How can a nanobody cover a surface where oily side chains sit right beside charged ones? That is the problem at this site on a GIY-YIG domain-containing protein from an unclassified Ascovirus, where a helical stretch and neighboring loops mix hydrocarbon with lysines and acids. All structures and outcomes here are computed rather than measured, so read every effect on binding as a prediction.

Target: MTKRKYTNSVYTKNIWCLYMIRMPCGSIYTGITSNVDKRFKQHCDGTGAKCLRSKTPLVKVYSSPCVYDHKTVARIEYEIKHRRNKSFKEKLIIDQPADLFGYIYPSLAKEEVEKKLILIKEIEDQSNNNTVSDT

Starting nanobody: QVQLVESGGGLVQAGGSLRLSCTASGYISAFQLLAWYRQAPGKERELVAAIISSGSTVYADSVKGRFTISRDNTKNTVSLQMDSLKPEDTAVYYCNADNLFSYDPAARQFWGQGTQVTVSS

This is the structural model for those sequences.
């Protein structure tokens, strides 16, 4: 039984997103946070990331929805920082994906989502093989 | 903060139609699996319809041909069109968003508060 764990306060705690900032030189900074407005202000005020200090103006060029747990968004951040080039990041900024996980891992996302839908259908088919009054 | 909000419920006569809508603070398109569930008094919550990001769907057999789930990423909504309603469809309907790849169970599924649908004879 899992439904009680999904109250609003539980769902919103420690929910993270990924964002990208363009520096005047054209470089792209990638970060993760649970509060993008606060973190962006820290960067602009010079109290955030060292590499962004004195590099005004900063422009927030991407922000994902804040729907991820920390481990998930940290995995995405690592992929972007260490395994994708600037061209990929520029395309991401143009595309503005709402489903960031599916954008970064399209094959994995497609396979796992379709497997889940098949499983849901199998569970529903088993329920319908029982008498109608039992559902 | 992710908050799911359902709308469109109400009282309708048998044979009528209703359209339910659900939003997630503008983030519906971020979720890979969206669904409608329902719970009638004295019964367990059951799946009504599900839709994934590719557009593929699953329906409970009891609603096939009568209900249509759809998502509109531009309006950031998931909807349930309910036609040919029967008294047996009377239930509280819940919107559900599933973040399948979350490691934290508390951040995996998000539920709305529910909207009442009542179908009178």
């Amino acid at each position: 039984m899992t439904k009680r764990k999904y109250t609003n306060s539980v769902y919103t705690k420690n929910i993270w997103c990924l964002y990208m900032i363009r520096m005047p030189c054209g470089s792209i900074y990638t970060g993760i946070t649970s509060n993008v407005d606060k973190r962006f202000k820290q960067h602009c005020d010079g109290t955030g990331a060292k590499c962004l200090r004195s590099k005004t103006p900063l422009v927030k060029v991407y922000s994902s929805p804040c729907v991820y747990d920390h481990k998930t968004v940290a995995r995405i951040e690592y992929e972007i920082k260490h395994r994708r080039n600037k061209s990929f990041k520029e395309k991401l900024i143009i595309d503005q994906p709402a489903d960031l996980f599916g954008y970064i891992y399209p094959s994995l996302a497609k396979e796992e989502v379709e497997k889940k839908l098949i499983l849901i259908k199998e569970i529903e088919d088993q329920s319908n093989n029982n008498t109608v009054s039992d559902t | 903060q992710v908050q799911l909000v359902e709308s469109g419920g109400g009282l309708v006569q048998a044979g009528g139609s209703l359209r339910l809508s659900c939003t997630a603070s503008g983030y519906i398109s971020a979720f890979q699996l969206l669904a409608w569930y329902r719970q009638a008094p004295g019964k367990e919550r059951e799946l009504v319809a599900a839709i994934i990001s590719s557009g593929s769907t699953v329906y409970a057999d009891s609603v096939k041909g009568r209900f249509t789930i759809s998502r509109d990423n531009t309006k950031n909504t998931v909807s349930l069109q309910m036609d040919s309603l029967k008294p047996e469809d009377t239930a509280v309907y819940y919107c559900n968003a599933d973040n399948l790849f979350s490691y934290d169970p508390a951040a995996r599924q998000f539920w709305g508060q529910g909207t009442q649908v009542t179908v009178s004879s």

Numbering runs sequentially along each chain, not by an antibody scheme. Each round alters the current lead, the best binder so far. Substituted residues belong to the binder, and their contact partners to the target.

Q: In round 1, what do L33V in CDR1 and L100I in CDR3 do?

A: Predicted binding is greatly improved, and the pair becomes the current lead. V33 keeps the leucine's contact with target K116 and adds I120, while I100 keeps V113 and K116 and adds E112. Elsewhere, binder Q32 loses its hydrogen bond to D99, and binder K64 is no longer near the like-charged K121. Beta-branched side chains may fit this helix better, but neither substitution can be credited alone.

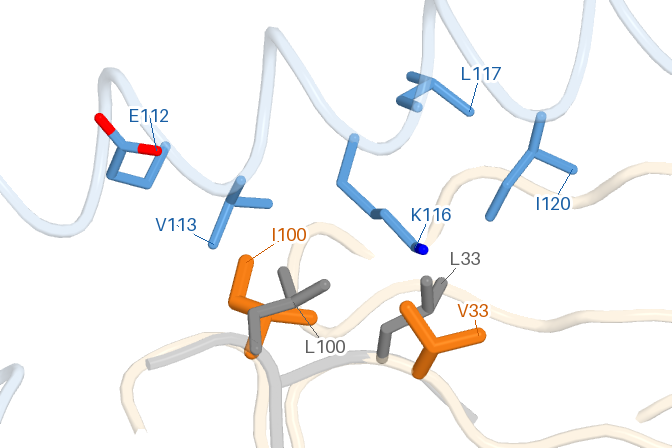
L33V and L100I, with old side chains gray, new ones orange, and target E112, V113, K116, L117 and I120 blue. In every panel, a dashed line is a polar contact in that particular model; the text follows the consensus of the predictions, so the two can differ.

Q: How does D98N in CDR3 fare in round 2?

A: It is computed to be unfavorable and is dropped. D98 forms a salt bridge with target K116, whereas N98 only grazes it. Because the two side chains are similar in size, the missing negative charge is the likely cause.

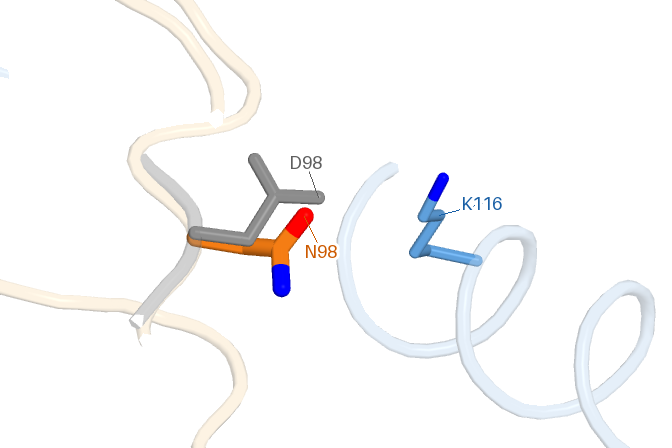
D98N beside target K116.

Q: Round 3 tries I100D in CDR3. What follows?

A: Predicted binding is sharply reduced, so I100 stays. Isoleucine lies against target E112, V113 and K116, but the aspartate variant cannot be placed reliably. A carboxylate would probably be costly to bury beside V113 and the acidic E112.

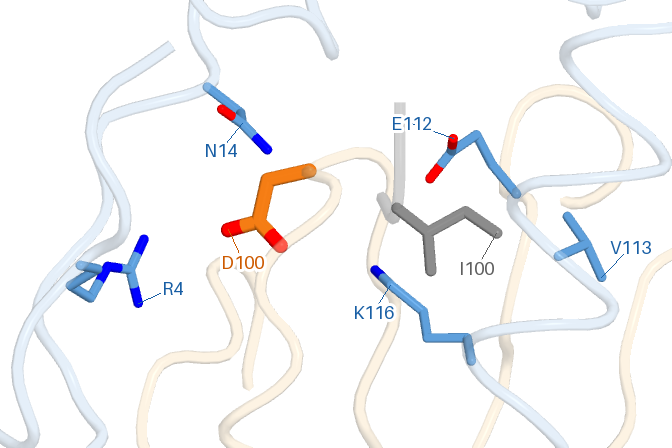
I100D with target R4, N14, E112, V113 and K116.

Q: What about F101V in CDR3, in round 4?

A: This is computed to be strongly unfavorable and is discarded. Binder F101 nestles against A109, E112 and the target's own F101; with valine, no dependable binding arrangement emerges. Valine is also hydrophobic, so the ring's reach or shape seems to matter.

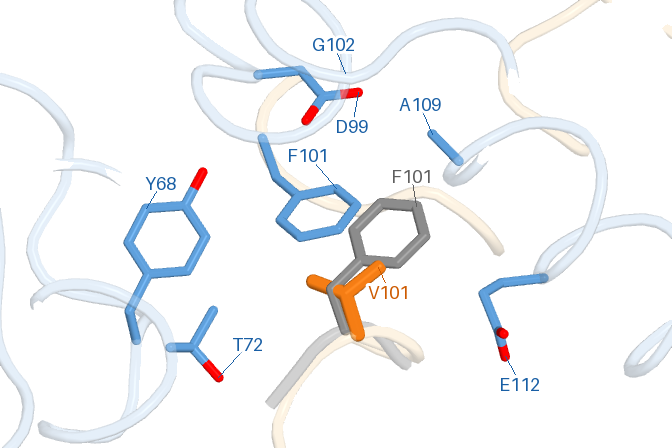
F101V with target Y68, T72, D99, F101, G102, A109 and E112.

Q: Round 5 pairs A30S in CDR1 with I100L in CDR3. What happens?

A: The modelled interface deteriorates severely, and the current lead stands. S30 retains alanine's contacts with target P65 and V67 and adds a hydrogen bond to the A98 backbone. L100 keeps V113 and K116 but loses E112, and binder S102 loses hydrogen bonds to the target backbone. Either substitution could be responsible.

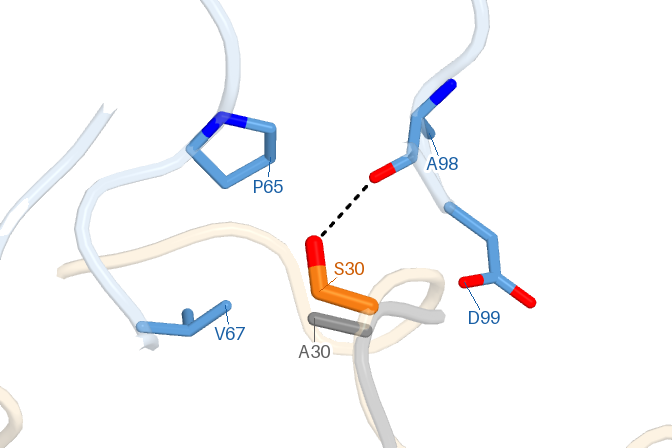
A30S near target P65, V67, A98 and D99.

Q: What is the effect of A30F in CDR1, in round 6?

A: Predicted binding is improved, and F30 joins the current lead. The ring keeps target P65 and V67 and extends to Y6, plausibly covering a nonpolar patch that alanine leaves open. The binder shifts, restoring its Q32 hydrogen bond to target D99, while binder F31 leaves V67.

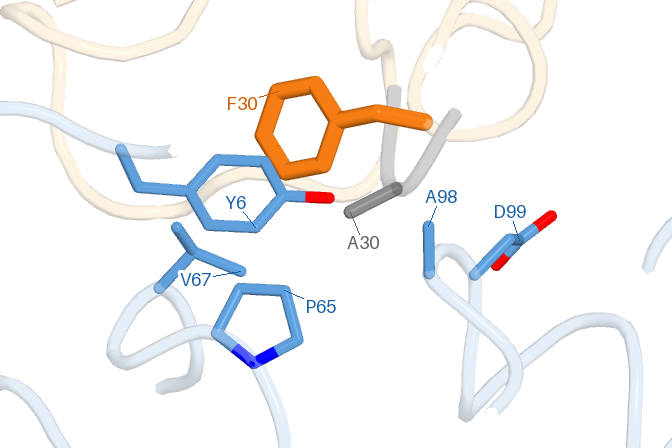
A30F near target Y6, P65, V67, A98 and D99.

Q: Round 7 combines I52Q in CDR2 and S102T in CDR3. How do they fare?

A: Predicted binding is greatly reduced, and neither is kept. I52 rests on target V113, E114 and L117, and S102 just brushes V67, while the variant has no trustworthy placement. Putting a polar amide on that largely oily helix patch is a plausible cause, though threonine may contribute.

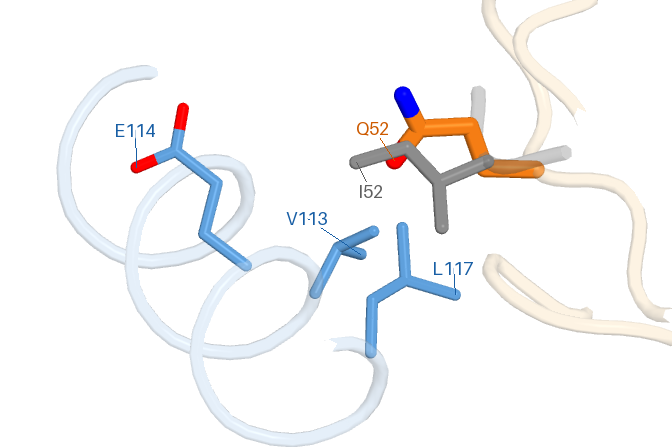
I52Q beside target V113, E114 and L117.

Q: What comes of G26L in CDR1 with Y103R in CDR3, in round 8?

A: Predicted binding is essentially unchanged, so the current lead remains. Neither G26 nor L26 makes lasting contact. R103 gives up tyrosine's contacts with target N14, I15 and Y68, preserves the backbone hydrogen bond with V67, and adds a salt bridge to its contact with D69. The charge pairing may offset the lost packing.

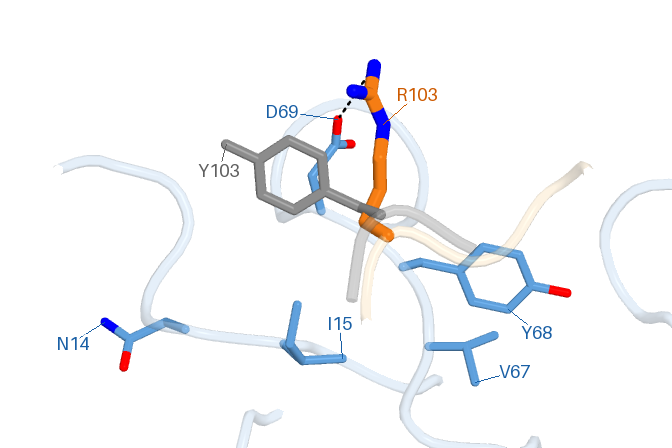
Y103R with target N14, I15, V67, Y68 and D69.

Q: Round 9 makes F30S in CDR1. What is the result?

A: The substitution is computed to be highly unfavorable, and F30 stays. The ring spans target Y6, P65 and V67, but serine reaches only P65. The binder also moves, and its L47 leaves target I120 and E124. Together with round 6, this suggests that the patch rewards a large nonpolar side chain.

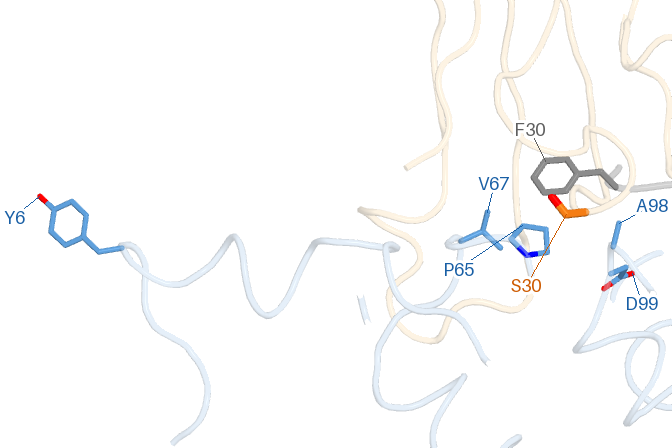
F30S near target Y6, P65, V67, A98 and D99.

Q: In round 10, what does V58T in CDR2 do?

A: The modelled interface deteriorates markedly, so valine is retained. V58 sits against target L117 and K121; in the repositioned variant, T58 meets I123 and hydrogen bonds to Q126. Threonine has nearly valine's shape, so the original spot appears to prefer a methyl to a hydroxyl.

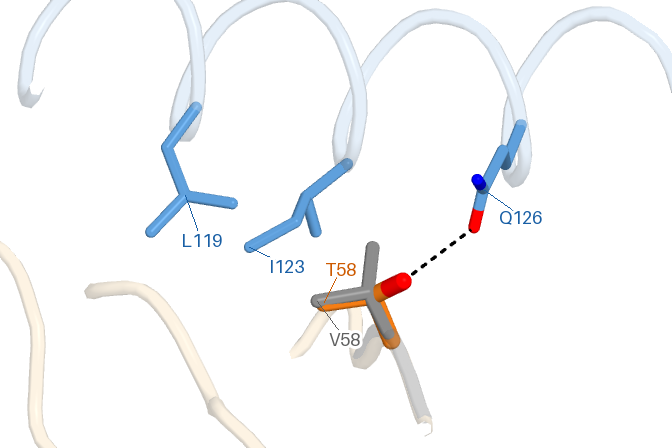
V58T with target L119, I123 and Q126, the old binder overlaid on the new pose.

Q: Round 11 introduces Y103I and D104H, both in CDR3. What happens?

A: The modelled interface improves, and both enter the current lead. I103 loses target N14 but holds I15, Y68, D69 and the backbone hydrogen bond with V67. Where D104 touches only I15, H104 also reaches Y6 and V67. Broader coverage by the histidine ring may help, although neither substitution is tested alone.

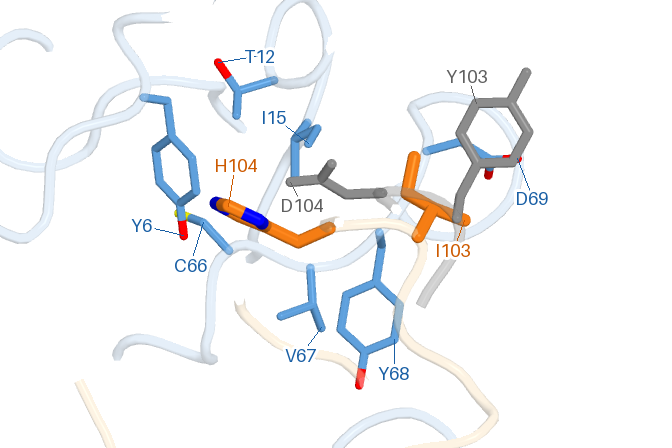
Y103I and D104H among target Y6, T12, I15, C66, V67, Y68 and D69.

Q: How do F30S in CDR1 and I100L in CDR3 fare together in round 12?

A: Predicted binding is much reduced, and both are set aside. F30 now lies on target P65, V67 and A98, whereas S30 merely skims A98. L100 keeps isoleucine's partners, E112, V113 and K116, but the binder shifts and its H104 loses V67. Round 9 suggests that removing the ring could suffice to explain this.

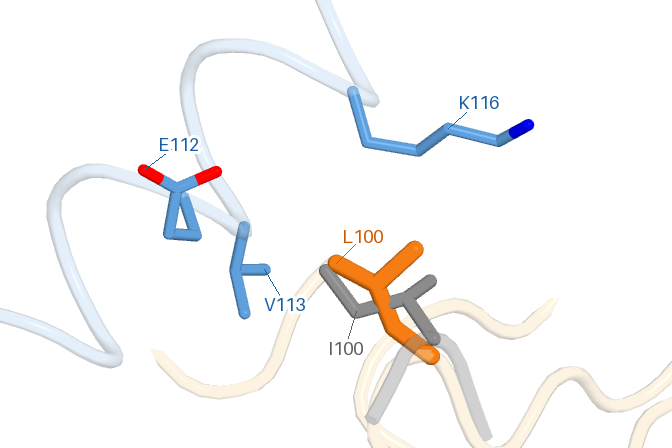
I100L beside target E112, V113 and K116.

Q: Round 13 brings V33P in CDR1 and Y59F in CDR2. What follows?

A: The pair is computed to be very unfavorable and is not adopted. V33 lightly touches target V113, K116 and I120, and P33 sits more firmly on V113 and K116. However, the binder shifts: F59 lacks Y59's backbone hydrogen bond to K121 and only grazes E124, and binder Q32 and L47 also lose hydrogen bonds. Proline may distort the backbone, but the two effects cannot be separated.

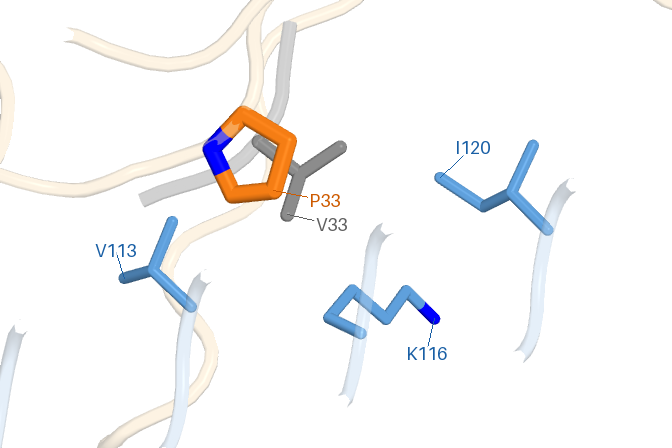
V33P beside target V113, K116 and I120.

Q: What do S29F in CDR1 and A50Y in CDR2 yield in round 14?

A: Predicted binding is reduced, leaving the current lead in place. S29 hardly reaches target A98 and D99, while F29 lies on Y6 and P65. Y50 turns alanine's faint contact with L117 into packing against L117 and I120. Yet the binder moves and its F30 loses P65 and V67, so the new rings may displace a better arrangement.

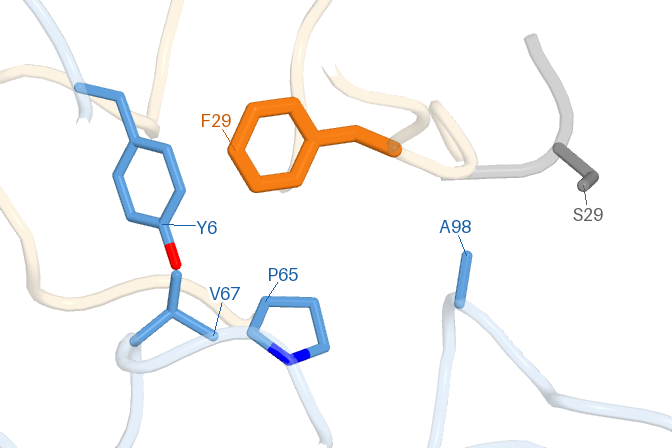
S29F with target Y6, P65, V67 and A98, the old binder overlaid on the new pose.

Q: Round 15 tests F30P in CDR1 with I100P in CDR3. What is the effect?

A: The modelled interface deteriorates greatly, and neither is carried forward. P30 abandons target P65, V67 and A98, and P100 keeps V113 but loses E112 and K116. As the binder shifts, its Q32 leaves D99 and V113. Both lost bulk and proline's constrained backbone may contribute.

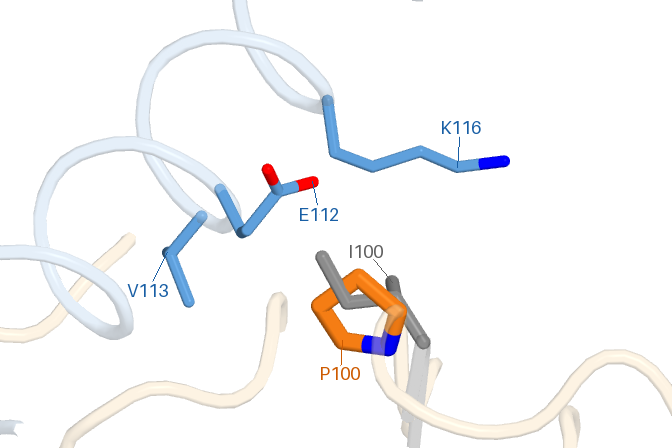
I100P beside target E112, V113 and K116.

The best design overall comes from round 11. It carries A30F, L33V, L100I, Y103I and D104H, and its predicted binding is greatly improved over the start, with a confidently modelled interface.

Final nanobody: QVQLVESGGGLVQAGGSLRLSCTASGYISFFQVLAWYRQAPGKERELVAAIISSGSTVYADSVKGRFTISRDNTKNTVSLQMDSLKPEDTAVYYCNADNIFSIHPAARQFWGQGTQVTVSS

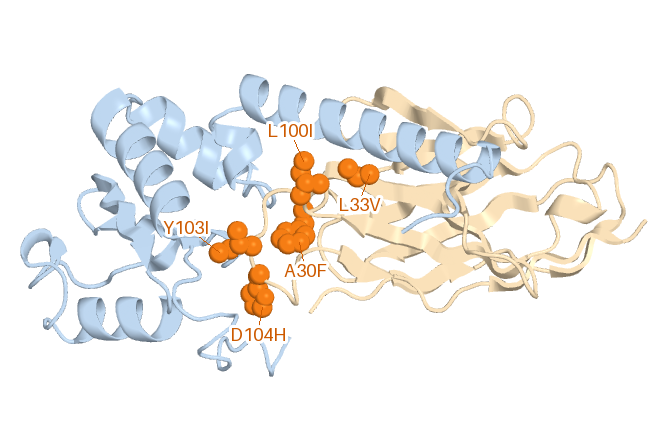
The final complex, with the target pale blue, the binder pale orange, and side chains that differ from the start as orange spheres.

The predictions favor a binder that lays well-shaped nonpolar side chains on both the target's helical face and its loops. On the helical face, that means isoleucine at binder position 100, an aromatic ring at 101, valine at 58 and probably a hydrophobic residue at 52, with an acid at 98 to pair with target K116. On the loops, they favor phenylalanine at binder position 30, over target P65 and V67, and the I103 and H104 pair. Position 103 seems tolerant, with every side chain tried preserving the backbone hydrogen bond to target V67.

The predictions disfavor shrinking binder F30 or F101, neutralizing D98, placing an acid at 100 or adding a hydroxyl at 58. Combinations with proline at 30, 33 or 100, or with extra rings at 29 and 50, are also computed to be unfavorable, so new contacts appear to be worth little when they dislodge the ones that carry the interface.